# A minibinder for a mycobacterial hexapeptide repeat protein

The target was a transferase family hexapeptide repeat protein from Mycolicibacterium litorale, possibly represented here by a single domain.

Target sequence: MIGSYVSIGPNVRRIGAAHPLSELSLHPFWYNPSLGMAHVDQDVNRTEVYIGDDSWIGANAVILPGCRRIGTGAVIGAGSIVTKDVADFSVVAGNPAKPIGTRLTEDERTALMEIKPWSHDPMEAHRLLVAIRARLGGADNAGHRQTPDANNPST

Starting binder, 69 residues: GRPPLDVEADNARQEVAITLDVPGVTIRREPLEDGWVDSLYDADGRLLVQVFVDVDDGLLSLHVIQRPQ

Co-folded model of the target and the binder:
């Protein structure tokens, strides 16, 4: 299930089930009742994943069964193997994927979660984002994210 | 809120499969400079979902917007 304002790079894969590591045999004959020899009445559970609003999943990422949620505003680095849930605004990367940072300032994250621009159409979402930036943005906020002067080319 | 949505891209076929569990959904595809957009409407003509498909060297990226109900 996918939220709104989600970006998904190419070749992203979702794997919903794994062989049961706690079983004495990893082969389905042992645990899948459909094969007629299972020692249990139920096959392994498949997990669903919720991909949160305003998230970005980089190219070639693999989302494994242990991940049931990718948080709001989260980023999955390209080629990452995601084994568990990803927190809101977290940037994760690697195999297994680990947090490498958190997006935005705490005040920006709080405002976004309160106002939820991604719950609106694009024109209203844009207006709300501009308002958040004006309320929280300034030359001296968020450390070195100062408003550049007129001759700063990185703006 | 939102009905369950699933999307799946196939680079080799240049196709995007969109699953939305809403009765009477119609899909309209419009070309974009480097891909297309699929817009999904309910039976009353209300826009539910847009899936923007960006094509770069045969690889498909997806950008999803779900409209509020």
């Amino acid at each position: 299930m996918i939220g709104s304002y989600v970006s998904i790079g190419p070749n992203v894969r979702r794997i919903g089930a794994a062989h049961p590591l706690s079983e004495l045999s990893l082969h389905p004959f042992w645990y899948n009742p459909s094969l007629g020899m299972a020692h249990v009445d139920q096959d392994v559970n498949r997990t669903e994943v919720y991909i949160g609003d305003d998230s970005w999943i980089g190219a070639n990422a693999v989302i494994l069964p242990g991940c049931r949620r990718i948080g709001t505003g989260a980023v999955i680095g390209a080629g990452s193997i995601v084994t568990k849930d990803v927190a809101d605004f977290s940037v994760v990367a690697g195999n297994p994927a680990k947090p490498i940072g958190t997006r935005l300032t705490e005040d920006e994250r709080t405002a976004l979660m309160e106002i939820k621009p991604w719950s609106h159409d694009p024109m209203e979402a844009h207006r709300l984002l501009v308002a958040i930036r004006a309320r929280l943005g300034g030359a001296d906020n968020a450390g070195h994210r100062q408003t550049p002067d007129a001759n700063n080319p990185s703006t | 809120g939102r009905p369950p949505l699933d999307v799946e891209a196939d680079n080799a076929r240049q196709e995007v499969a969109i699953t939305l569990d809403v009765p009477g959904v119609t899909i309209r595809r419009e070309p974009l400079e480097d891909g297309w957009v699929d817009s999904l409407y309910d039976a009353d003509g209300r826009l539910l979902v847009q899936v923007f498909v960006d094509v770069d060297d045969g690889l498909l990226s997806l950008h999803v917007i779900q409209r509020p109900q």

The site ran from target Met1 to Asn11, including a short strand, and extended to Asp53 and the region around Pro122. The binder's sixth strand paired with the target strand through backbone hydrogen bonds, while its first strand met target Ile2.

All structures and binding outcomes here were computed predictions, not measured results. Each round altered the best design so far, called the baseline, and substitutions were carried forward only if the variant improved on it.

## 1. L60R

Binder Leu60, in the sixth strand, only grazed target Gly9 and Pro10. With arginine there, the design scored far below the baseline. Arg60 was equally peripheral, but binder Val16 gained contacts with target Val12 and Arg13, and binder Pro4 left target Met1. This suggested an unfavorable shift in how the binder sat.

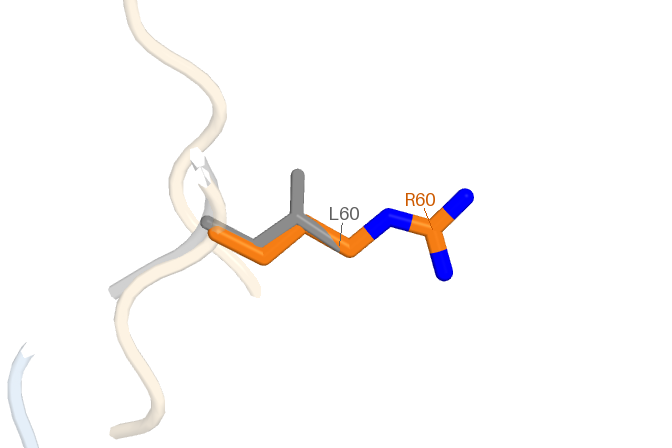
L60R, with the old side chain gray and the new one orange; target residues, blue in other close-ups, are too distant to be drawn. The close-ups each come from a single predicted structure, whose polar contacts are dashed; the text counts only contacts that most of the models share.

## 2. V7S/N11D

Binder Val7, in the first strand, rested against target Ile2, and binder Asn11, in a loop, hydrogen-bonded to the target's own Asn11. The double substitution was strongly disfavored by the calculation, and no reliable binding arrangement emerged. Lost nonpolar contact, the new negative charge or both could have been responsible.

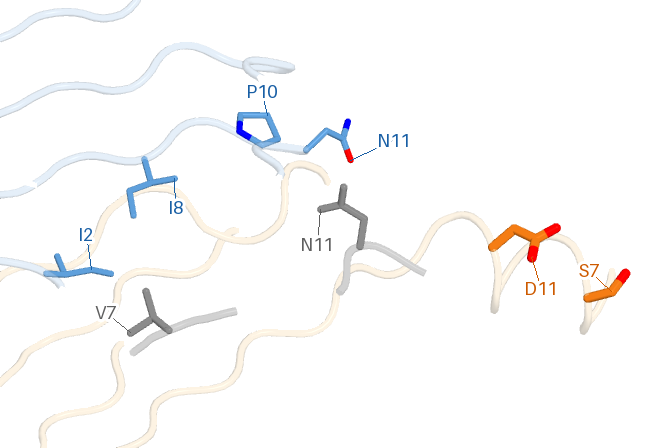
V7S/N11D laid onto the baseline pose, with target Ile2, Ile8, Pro10 and Asn11.

## 3. Q66D

In the sixth strand, binder Gln66 hydrogen-bonded through its side chain to the backbone of target Ile2 and Gly3, and through its backbone to target Ser4. The aspartate variant was predicted to bind far worse and could not be placed with confidence. Short, negative and unable to donate a hydrogen bond, the new side chain probably suited the target's backbone carbonyls poorly.

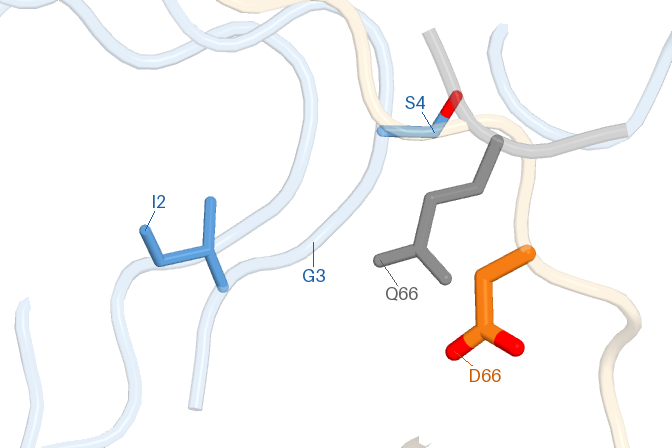
Q66D laid onto the baseline pose, with target Ile2, Gly3 and Ser4.

## 4. L59R

Binder Leu59, early in the sixth strand, lay against target Pro10. Arginine scored about level with the baseline. It kept the contact, presumably using the hydrocarbon part of its side chain as leucine had.

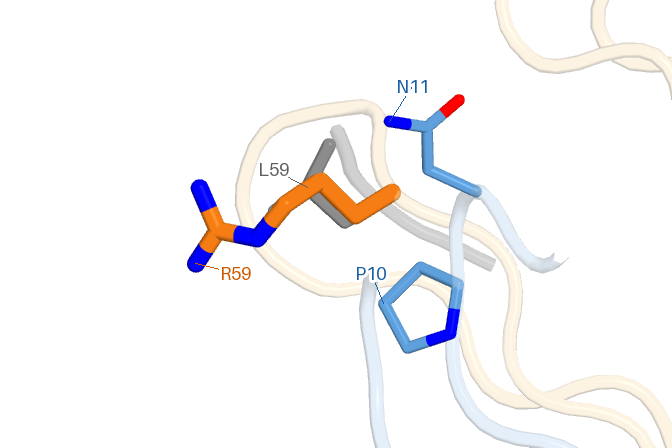
L59R beside target Pro10 and Asn11.

## 5. L59K

Lysine next replaced the same leucine over target Pro10. Predicted binding was essentially unchanged. Lys59 also lay against the proline, suggesting that a positive charge on a long side chain was tolerated here but added nothing.

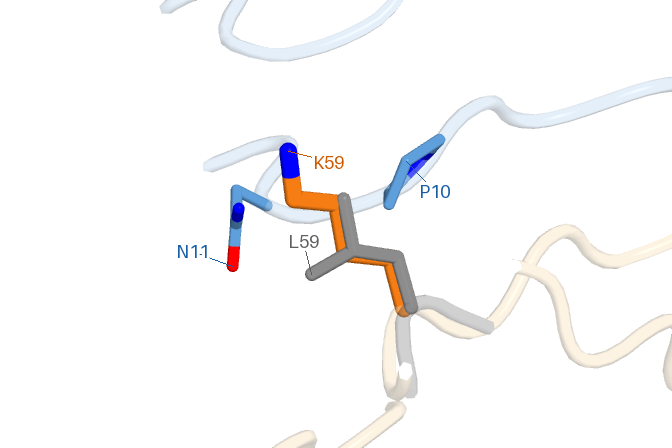
L59K beside target Pro10 and Asn11.

## 6. R2Y

Arg2, in the binder's N-terminal loop, formed a salt bridge with target Asp53 and a hydrogen bond to the backbone of target Trp118. Tyrosine was neither favored nor disfavored by the calculation. It settled against target Gly3 and Ser4 instead, while binder Pro4, Leu5 and Pro68 lost their respective contacts with target Met1, Ile2 and His120. The salt bridge thus appeared dispensable, although the new packing may have offset some loss.

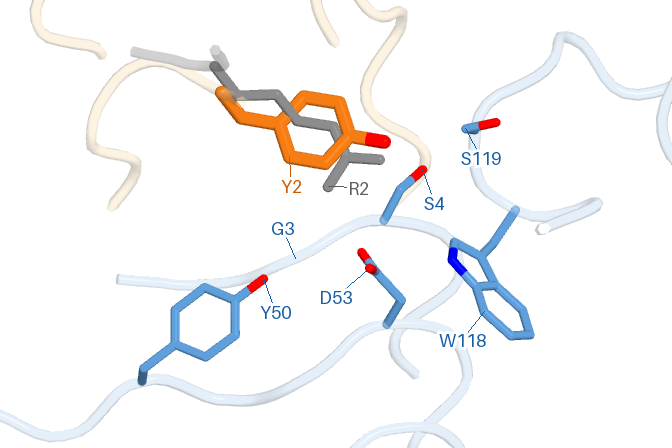
R2Y with target Gly3, Ser4, Tyr50, Asp53, Trp118 and Ser119.

## 7. V7M/V64Y

Binder Val7 touched target Ile2, and binder Val64, midway along the sixth strand, paired its backbone with target Tyr5 and Val6. The variant was a far poorer predicted binder, with no dependable placement on the target. Both substitutions enlarged a compact, strand-favoring valine, so crowding was plausible, but neither was tested alone.

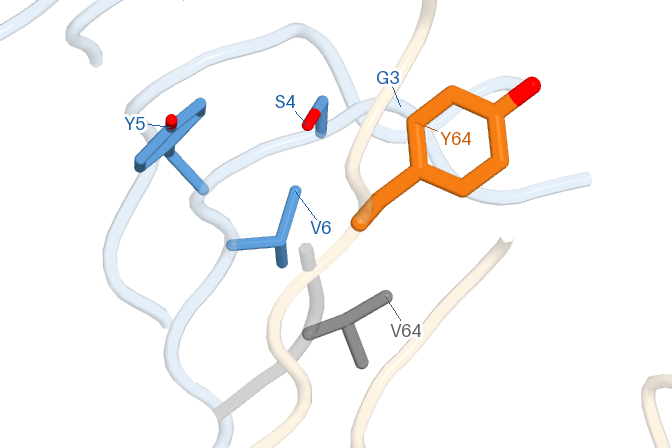
V64Y laid onto the baseline pose, with target Gly3, Ser4, Tyr5 and Val6.

## 8. L5K

Binder Leu5, in the first strand, was hydrogen-bonded backbone to backbone with target Ile2. Lysine scored far below the baseline, and the modelled complex became uncertain. Since lysine can make the same backbone bond, the leucine side chain may have helped hold the strand in position.

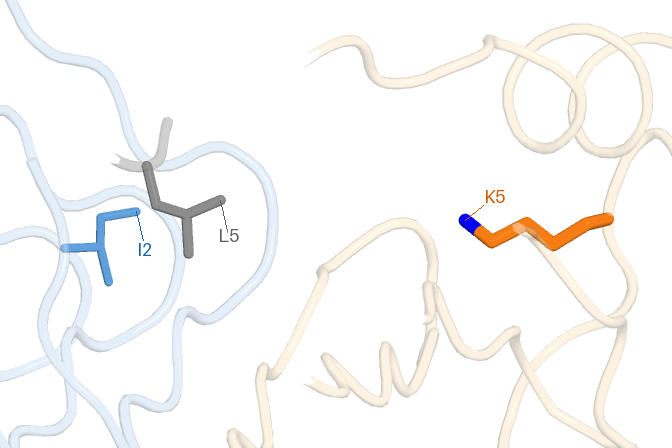
L5K laid onto the baseline pose, with target Ile2.

## 9. L5R

Arginine then replaced binder Leu5, the backbone partner of target Ile2. This variant was also predicted to bind far worse, again without a well-defined complex. The similar results of lysine and arginine suggested that position 5 needed nonpolar character, or could not accommodate a long, positive side chain.

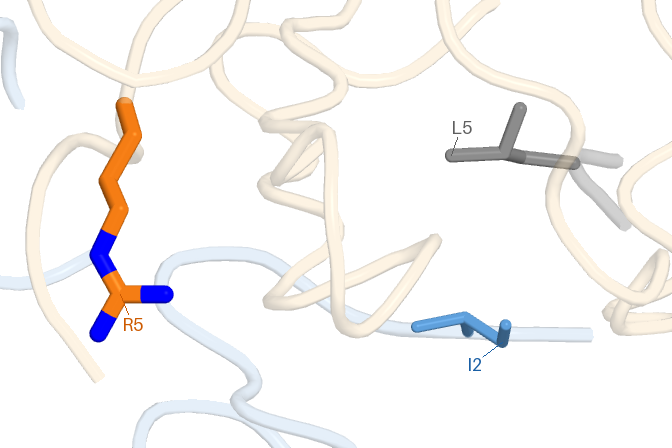
L5R laid onto the baseline pose, with target Ile2.

## 10. L62Q/R67L

In the sixth strand, binder Leu62 paired its backbone with target Ile8, and binder Arg67 leaned on target Pro122. The variant scored about the same as the baseline. Gln62 preserved the backbone bond, Leu67 touched target Asp121 instead, and binder His63 gained packing against target Ser7. The strand pairing apparently tolerated a polar side chain at position 62.

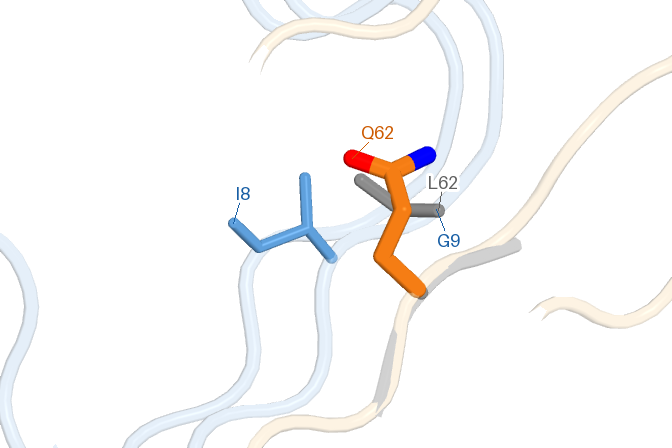
L62Q beside target Ile8 and Gly9.

## 11. L59P

Proline replaced binder Leu59 at its contact with target Pro10. The design was a poorer predicted binder. The contact survived and so did not explain the decline. Because arginine and lysine had been tolerated, proline's restricted backbone and missing amide hydrogen were likely causes, both being awkward in a strand.

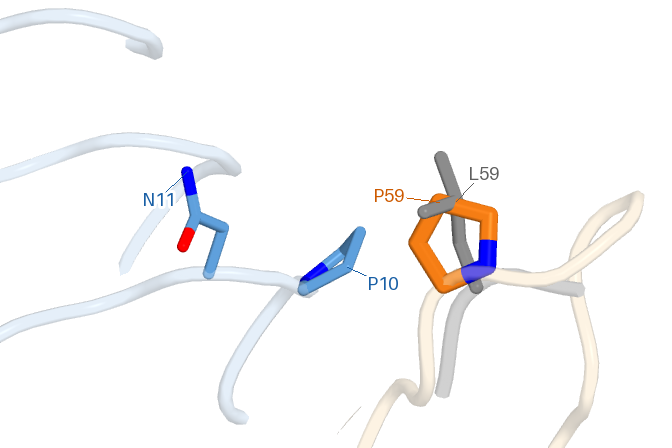
L59P beside target Pro10 and Asn11.

## 12. Q66L/R67M

Binder Gln66 hydrogen-bonded to target Ile2, Gly3 and Ser4, while binder Arg67 touched target Pro122. Replacing both left predicted binding about the same. Leu66 lost the side-chain hydrogen bonds but lay against Gly3 and Ser4, keeping the backbone bond to Ser4. Met67 retained the proline contact, and binder Val7 lost touch with target Ile2. Packing at position 66 may have compensated for hydrogen bonding in a way that aspartate could not, though Met67 could also have contributed.

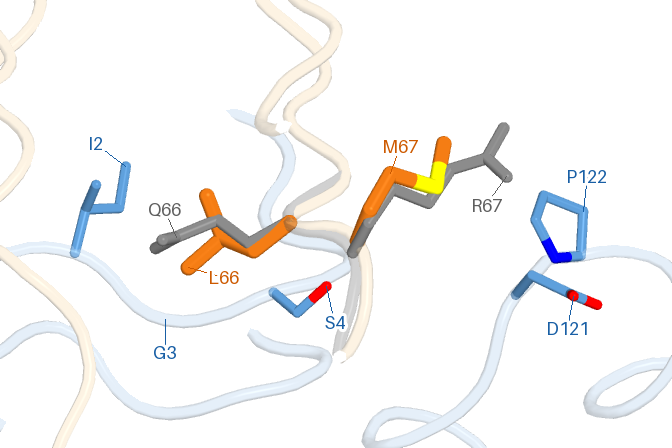
Q66L/R67M with target Ile2, Gly3, Ser4, Asp121 and Pro122.

## 13. G24D

Binder Gly24 sat in a loop with no persistent target contact. The calculation showed no real preference between glycine and aspartate. Asp24 likewise made no lasting contact, which probably explained why its charge mattered so little.

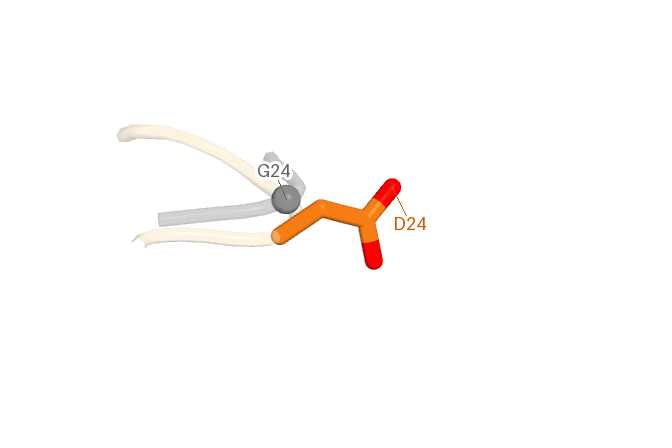
G24D, with no target residue near enough to be drawn.

## 14. L62Y

Binder Leu62 engaged target Ile8 through its backbone. Tyrosine scored on a par with the baseline. It kept that bond and added packing against target Ile2 and Ile8, while binder Ser61 and His63 settled against target Gly9 and Ser7, respectively. The extra contacts brought no predicted benefit, consistent with this position contributing mainly through its backbone.

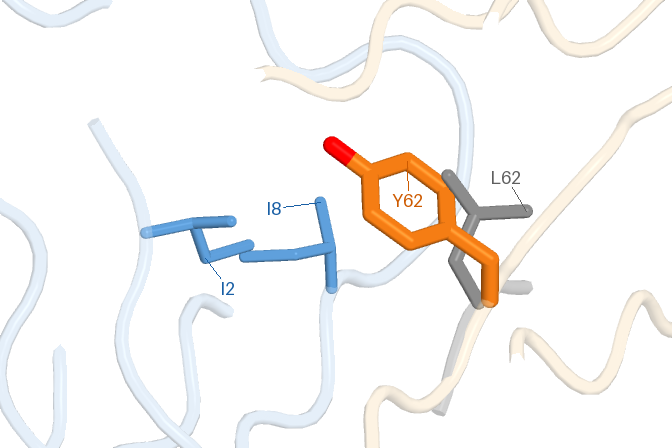
L62Y beside target Ile2 and Ile8.

## 15. N11Q

Binder Asn11, hydrogen-bonded to target Asn11, was lengthened by a methylene group. The variant was a comparable predicted binder. Gln11 gave up the hydrogen bond and rested against target Pro10 and Asn11, apparently an even exchange.

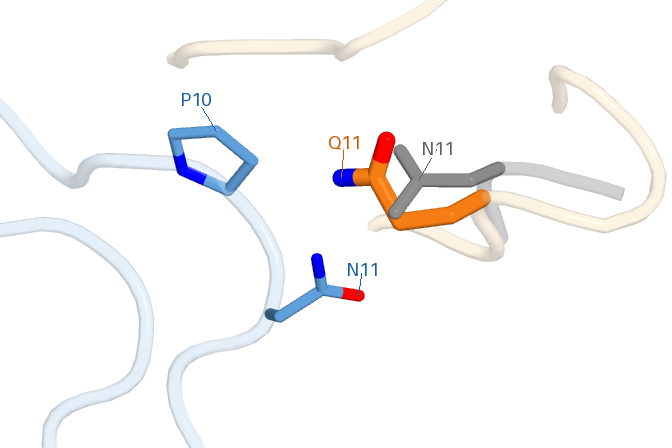
N11Q beside target Pro10 and Asn11.

## 16. Q66R

Arginine replaced binder Gln66, the hydrogen-bonding partner of target Ile2, Gly3 and Ser4. The variant was predicted to bind better and became the baseline. Arg66 kept hydrogen bonds to the Ile2 backbone and, through its own backbone, to Ser4. It lost the bond to Gly3 but packed along Gly3 and Ser4. Arginine plausibly combined the hydrogen-bond donation of glutamine with the packing of leucine, whereas aspartate was suited to neither.

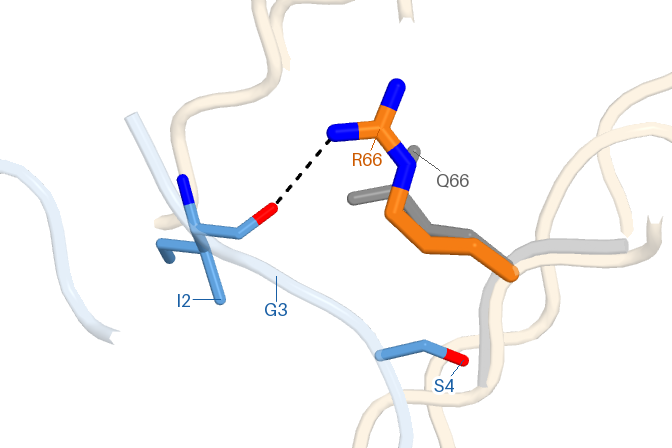
Q66R beside target Ile2, Gly3 and Ser4.

## 17. P4N/L60F

In the baseline carrying Q66R, binder Pro4 lay in a loop against target Met1, and binder Leu60 just brushed target Gly9 and Pro10. The double substitution was disfavored by the calculation. Asn4 scarcely reached Met1, and Phe60 made only glancing contact with target Ile8, Gly9 and Pro10. Reduced packing against methionine was one possible cause, but position 60 had already proved sensitive, and the effects could not be separated.

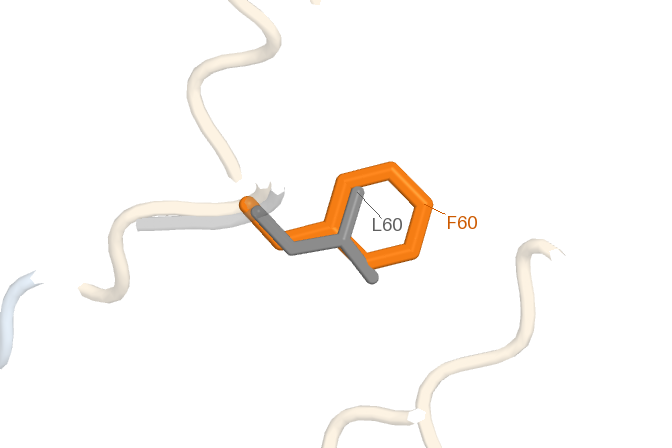
L60F, with no target residue near enough to be drawn.

## 18. A43K/R67Y

Binder Ala43 occupied a loop without sustained target contact, and binder Arg67 rested on target Pro122. The variant scored above the baseline, and both substitutions were kept. Tyr67 covered target Asp121 as well as Pro122, while binder Pro68 lost a contact with Asp121. Lys43 made no steady contact. Aromatic rings often pack well against proline, making tyrosine a plausible contributor, but neither substitution was tested alone.

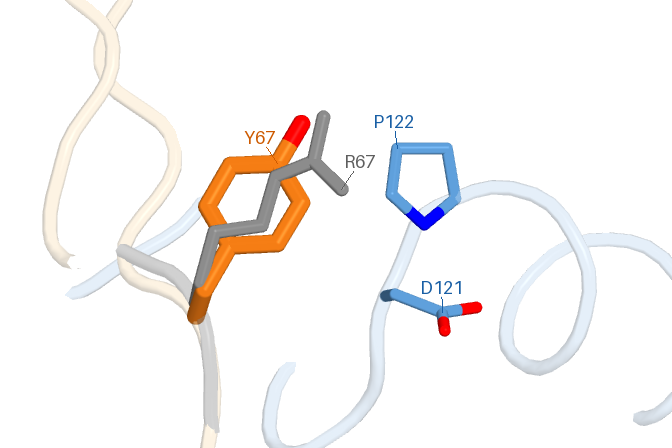
R67Y beside target Asp121 and Pro122.

## The resulting design

The best design carried A43K/Q66R/R67Y. It was a far better predicted binder than the starting design, and its interface was modelled with confidence.

Final sequence: GRPPLDVEADNARQEVAITLDVPGVTIRREPLEDGWVDSLYDKDGRLLVQVFVDVDDGLLSLHVIRYPQ

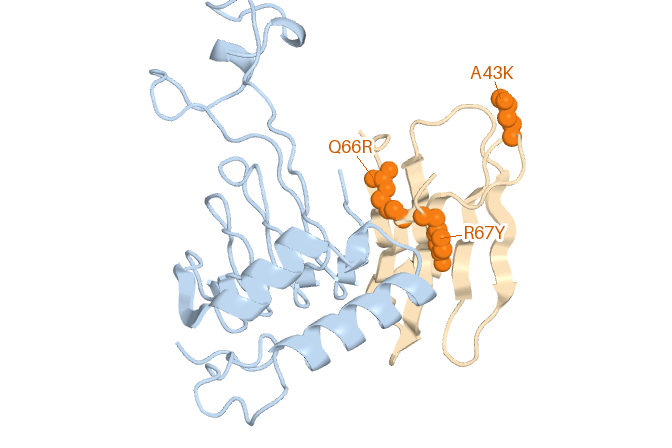
The final complex, with the target pale blue, the binder pale orange and the side chains changed by A43K/Q66R/R67Y as orange spheres.

## What the target asked of a binder

The predictions favored an intact strand pairing, with binder positions 62 and 64 bonded to the backbone of target Tyr5, Val6 and Ile8, supported by binder His63 at target Ser7 and binder Ile65 at target Tyr5 and Pro122. Near target Met1 and Ile2, they favored keeping binder Leu5 and, on the weaker evidence of paired substitutions, Pro4 and Val7. Position 66 did best with arginine, a long hydrogen-bond donor that could also pack. The best design placed tyrosine at position 67 over target Asp121 and Pro122, although that gain came together with binder Lys43.

Binder positions 2, 24 and 62 accepted quite different side chains without predicted gain, as position 11 accepted glutamine and position 59 long basic residues. The calculations argued against lysine or arginine at position 5, proline at 59, arginine at 60 and aspartate at 66. They also disfavored V7S/N11D, V7M/V64Y and P4N/L60F, each as a pair.